The binder covered a largely nonpolar patch on a BPSL0761 family protein from Pseudomonas, formed by a helical face and the loops beside it. Leucine, valine and tyrosine side chains lay along the helix among charged ones, and the loop that followed supplied several phenylalanines.

Target sequence, which may be a single domain of the protein: MPIRRTIATVATRQFLKSLSRDTRLPVDIQQTAQQLLEQFPTGQDVLTLARRESYLQETVGFSQVFFSLGEGESAEQLQALINADASEV

Starting minibinder, 79 residues long: SMMIALMVLRLQQKLQRFKNADSVSAKKIKALLHVSREDRRDARAKRKTANKEDKKEYKRLIKQLSDIIDELNKMLAAV

Computed backbone of the complex, before any changes:
């Protein structure tokens, strides 16, 4: 389901942030997490793609979607994760 | 980066579907043009601040997006 993938992607970024900041972990793990974060999509990147795919689905009827905005509770969960990602510079 | 590369691949798939269709409305062509231009703008912006290796990748993606936009403009002119 595209919404589950979208949520998991942003949640994974938050997890990598927590690993990179946890000074109780071995330094190589902290550094690996930081290196992955440099290439990993931000919450805003994911949101931008989901919005573009939603626009195309609504306008052109594209049937295959990678990310989505979701509805109801899922959309609220996604927004909370994106807000958290944006605030943790 | 990875997200822009994914967007380009999906735009290429949609363009190929338009080419295979018997006819495509101007509205659909304009919608795909809009997204393609927005993605190209984003790629150009990210290229400016990217490291040397990533600049090469963004340059490739920008060319692919420009090719898509050119093809869509040709299709739009033929409608």

Binder helix 1 set M3, L6 and M7 against the region around the target's L49, F66 and F67, with R10 and K14 further along the same face. Binder helix 2 laid A31, H34 and V35 over the target's Y55, and formed salt bridges with the target's R52 and D45. Every structure and binding outcome described here came from computation, with no experimental measurement behind it. Each variant was made from the best design so far, called the template, and compared with it.

The swap R10K, in helix 1, ranked far lower than the starting design. Arginine had formed a salt bridge with the target's E53, hydrogen-bonded to the backbone of Q64 and rested against V65 and F66. Lysine kept the charge but lacked the broad guanidinium group, so it may have been unable to hold that arrangement. The variant could not be placed reliably on the target, which left the cause uncertain.

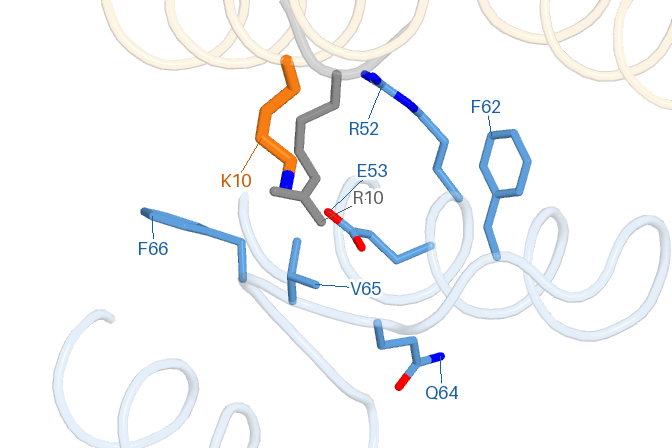
R10K among the target's R52, E53, F62, Q64, V65 and F66, with the old side chain gray, the new one orange and target residues blue. Here and below, any dashes link polar atoms that lie close in one sampled model; a bond that most other predictions lack is treated as absent in the text.

With D39T, in helix 2, the binder was predicted to bind more tightly. Aspartate had lain against the target's R52 in a salt bridge, whereas threonine only grazed it, and the binder's M7 now reached that arginine. With the binder's acidic E38 and D42 close by, the charge at position 39 may have been surplus, and its removal may have let R52 settle against the methionine. This variant became the template.

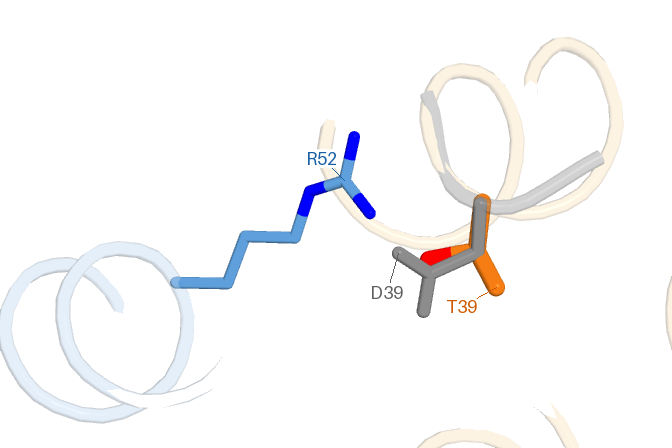
D39T beside the target's R52.

L6S, in helix 1, lowered the ranking and was dropped. Leucine had nestled against the target's L49 and F66, while serine made no lasting contact with the target. A small polar side chain probably left these hydrophobic residues poorly covered.

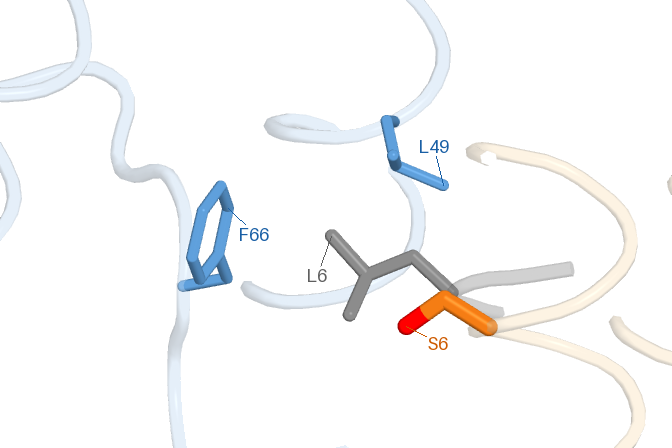
L6S with the target's L49 and F66.

The helix 2 variant A31L was predicted to bind far more weakly than the template. Alanine had touched the target's Y55, and leucine extended to T59 and V60 as well, so lost contacts could not account for the result. One plausible reading was that the binder and target helices approached closely here, and a long side chain disturbed their fit.

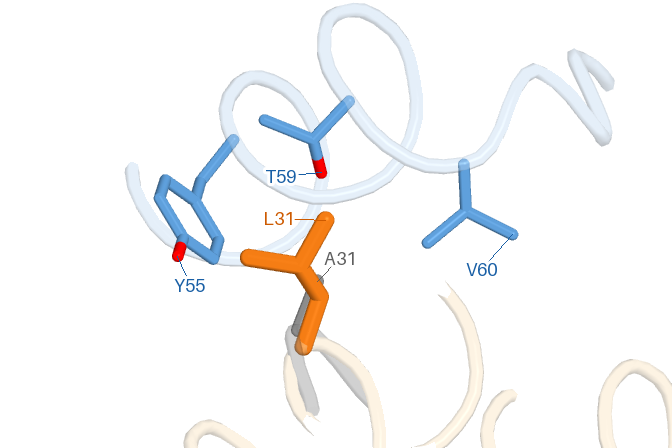
A31L facing the target's Y55, T59 and V60.

R17K left the ranking about where it was. Both side chains leaned from helix 1 onto the target's F62, presumably through their aliphatic stems, so the guanidinium group seemed to add nothing distinctive. The template kept arginine.

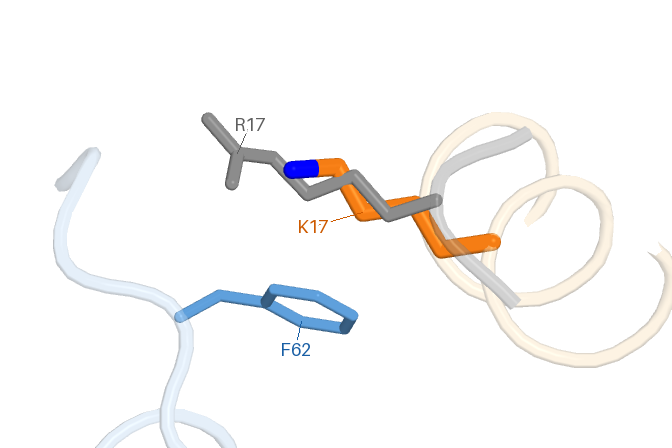
R17K next to the target's F62.

Reversing a charge on helix 2 with E38K made no clear difference to predicted binding. Glutamate had formed a salt bridge with the target's R52, which lysine hardly brushed. That pairing appeared dispensable, perhaps because a solvent-exposed salt bridge gains little over hydration of the separate charges. The swap was not carried forward.

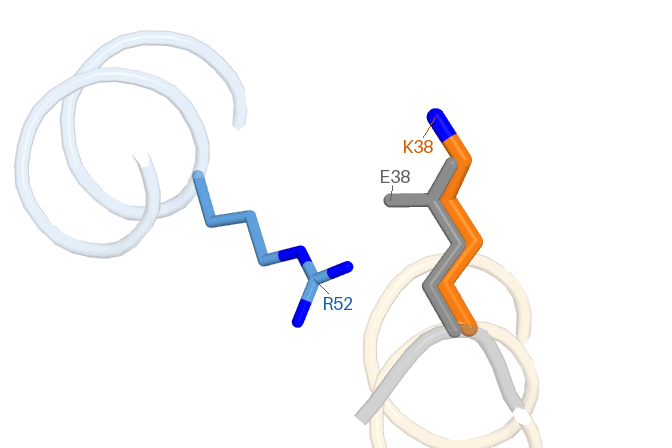
E38K and the target's R52.

L6V ranked level with the template, which stayed as it was. The shorter valine still met the target's L49 but no longer reached F66. Set beside the serine result, this suggested that some nonpolar contact with L49 mattered more than the full reach of leucine.

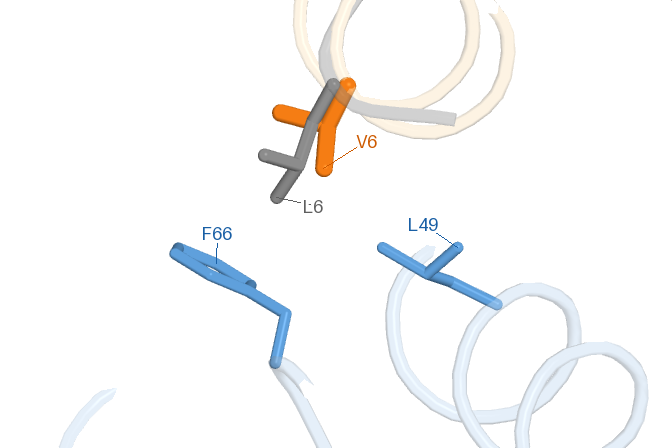
L6V near the target's L49 and F66.

Predicted binding was essentially unchanged by A31V. Valine sat against the target's T59 and V60 in place of Y55, and the binder's M3 picked up the target's L49. The site evidently had room for a compact branched side chain, though valine was only a carbon smaller than the poorly tolerated leucine. Alanine remained in the template.

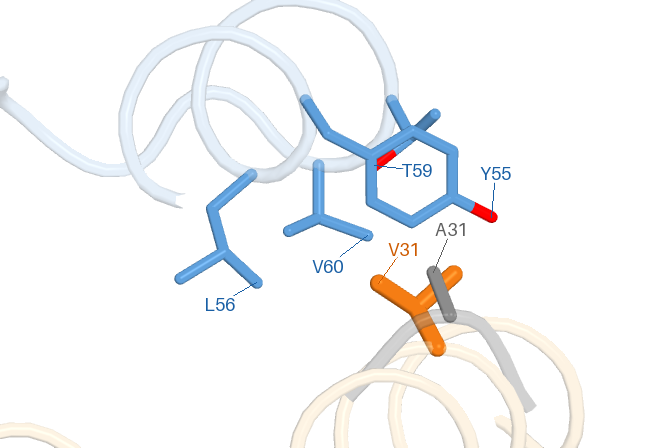
A31V with the target's Y55, L56, T59 and V60.

The K28L variant, altered in helix 2, was predicted to bind more weakly and was set aside. Lysine and leucine each lay against the target's V60, so the contacts did not explain the drop. A nonpolar neighbour on the target was no guarantee that a more hydrophobic residue would help.

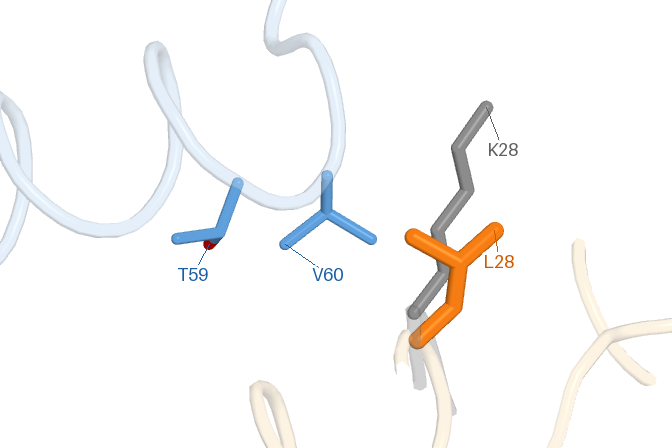
K28L alongside the target's T59 and V60.

M3I, near the start of helix 1, ranked about the same as the template. Methionine had touched the target's P41 and F67, and isoleucine retained these while adding D45 and L49. Either nonpolar side chain seemed adequate at this end of the patch, and the wider footprint brought no evident benefit. Methionine stayed.

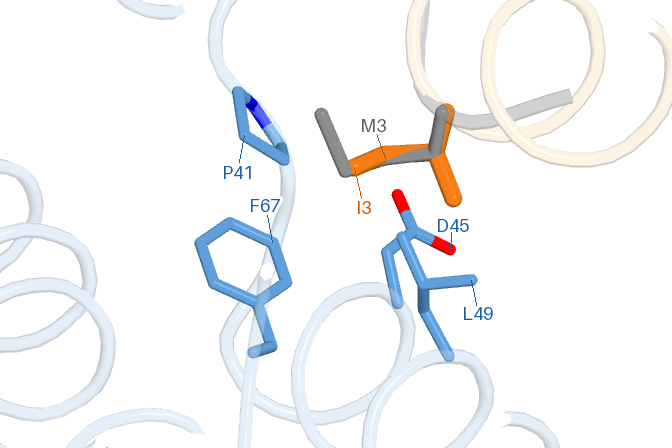
M3I among the target's P41, D45, L49 and F67.

R10I ranked higher than the template. The salt bridge to the target's E53 and the hydrogen bond to the Q64 backbone disappeared, and isoleucine instead pressed against E53 and F66. A compact hydrocarbon may have covered this spot without the cost of stripping water from a charged group. That reading also fitted lysine, which could have paid the cost without matching arginine's hydrogen bonds. The template now carried R10I/D39T.

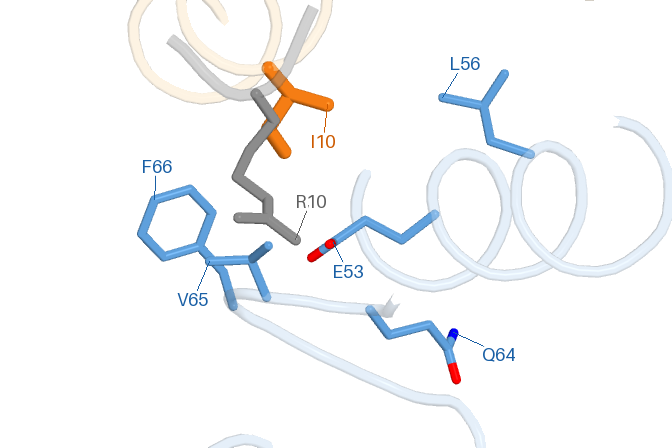
R10I with the target's E53, L56, Q64, V65 and F66.

L6M neither raised nor lowered the ranking appreciably. Methionine kept leucine's contacts with the target's L49 and F66 and stretched to F67. Elsewhere, binder M3 met target L49, and binder I10 met target V65. Position 6 appeared to need nonpolar character more than a particular shape, and leucine was retained.

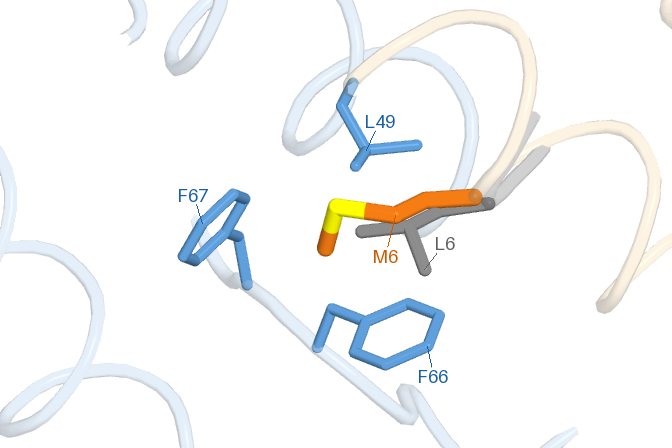
L6M beside the target's L49, F66 and F67.

After K28A, the binder was predicted to bind about as well as before. Alanine still touched the target's V60, although a backbone hydrogen bond between binder E38 and target R52 was lost. Neither the length nor the charge of lysine seemed necessary, which suggested that the earlier penalty arose from leucine itself, possibly its branched bulk. The template kept lysine.

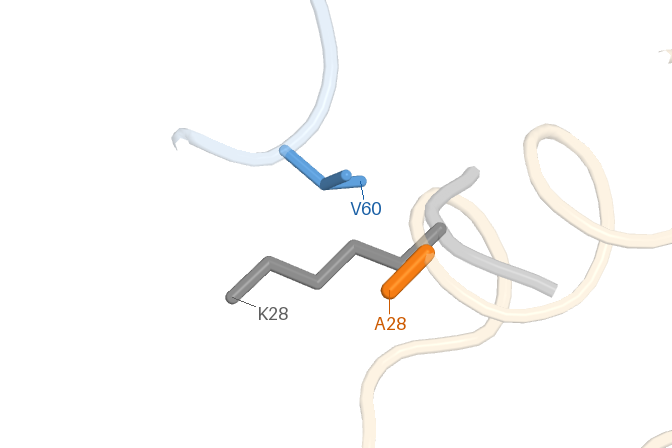
K28A next to the target's V60.

A31F ranked far below the template. Alanine had been resting against the target's T59, and with phenylalanine no dependable bound arrangement emerged, so new contacts could not be read. Together with the leucine and valine variants, the result pointed to a size limit at this position.

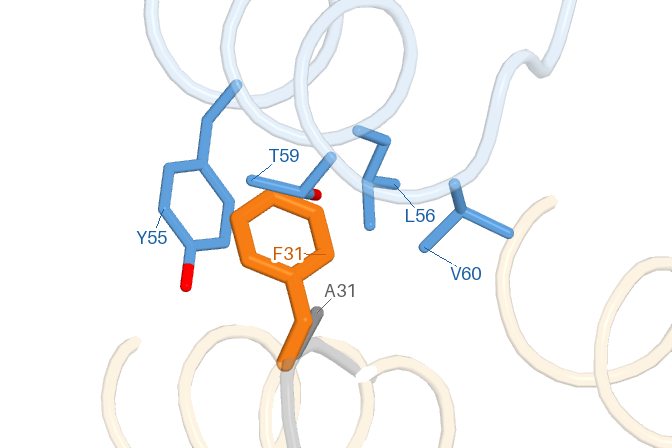
A31F laid onto the template's pose, with the target's Y55, L56, T59 and V60.

The swap D22P, in a binder loop, had little effect on the ranking and was not adopted. Neither aspartate nor proline stayed in contact with the target. Any stiffening of the loop by proline apparently mattered little to the interface.

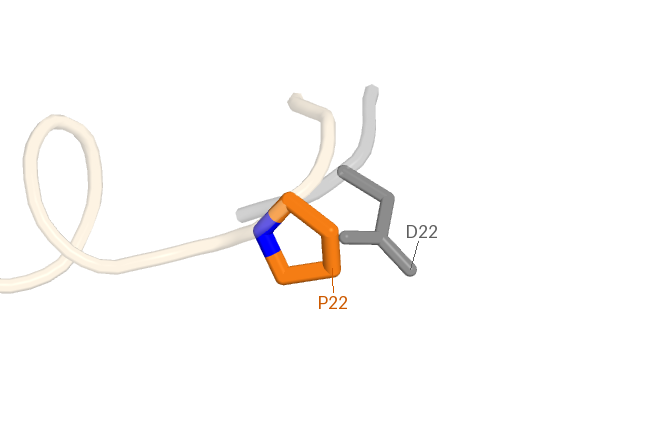
D22P in the binder, with no target residue near enough to be drawn.

For K14I, in helix 1, the prediction was tighter binding. In the template, lysine had touched only the target's F62, whereas isoleucine fitted against L56, V60 and F62. The binder's I10 and Q13 also gained contact with that phenylalanine as the binder's F18 lost it, and the backbone hydrogen bond between binder E38 and target R52 disappeared. Replacing a charge with a branched hydrocarbon probably suited this nonpolar cluster, particularly with I10 a helical turn away. The swap joined the template.

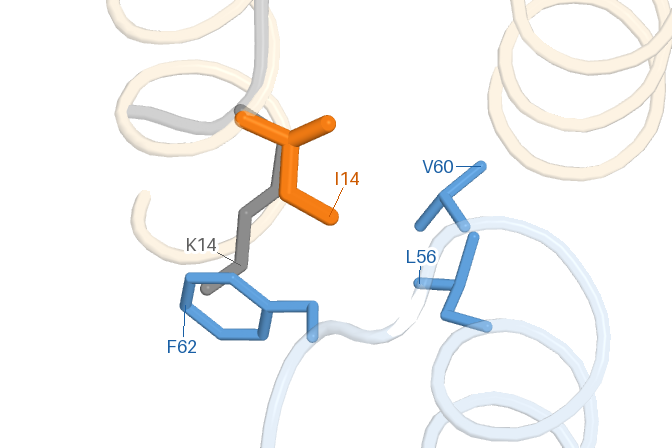
K14I facing the target's L56, V60 and F62.

T39A ranked on a par with the template, so threonine stayed. Like threonine, alanine made only glancing contact with the target's R52. This suggested that the earlier gain at position 39 owed more to removing aspartate than to anything threonine supplied.

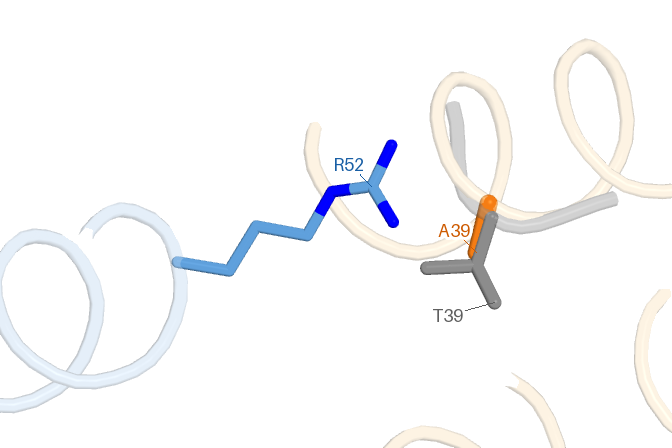
T39A near the target's R52.

The best design overall was R10I/K14I/D39T, which ranked far higher than the start and had a confidently predicted interface.

Its sequence was: SMMIALMVLILQQILQRFKNADSVSAKKIKALLHVSRETRRDARAKRKTANKEDKKEYKRLIKQLSDIIDELNKMLAAV

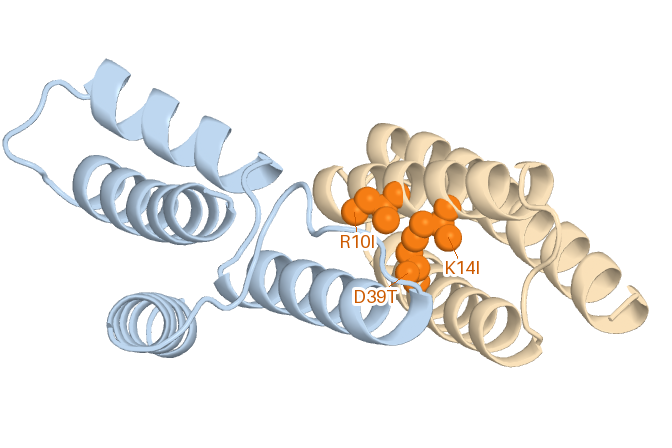
The whole final complex, with the target pale blue, the binder pale orange and the side chains of R10I/K14I/D39T as orange spheres.

Against this target, the predictions favored a continuous nonpolar face on binder helix 1. Isoleucine at position 10 covered the target's E53, F62 and F66, and isoleucine at position 14 covered its L56, V60 and F62. Binder position 6 needed a hydrophobic side chain against the target's L49, with leucine, valine and methionine all serving, while position 3 accepted methionine or isoleucine against the target's P41 and F67. The binder's M7 spanned the target's L49 and R52, though it was never varied. At binder position 17, arginine and lysine served equally beside the target's F62.

On helix 2, the predictions favored small side chains: alanine or valine at position 31, near the target's Y55 and T59, and neutral threonine or alanine at position 39, beside its R52. Position 28 tolerated lysine or alanine. The binder's H34 and V35 covered the target's Y55, and salt bridges joined binder D42 to target R52 and binder K46 to target D45, but their importance went untested. The choices to avoid were leucine or phenylalanine at 31, lysine at 10, serine at 6 and leucine at 28, while the original charged residues at 10, 14 and 39 were better replaced. Neither an extra contact nor a salt bridge was enough by itself to signal tighter predicted binding.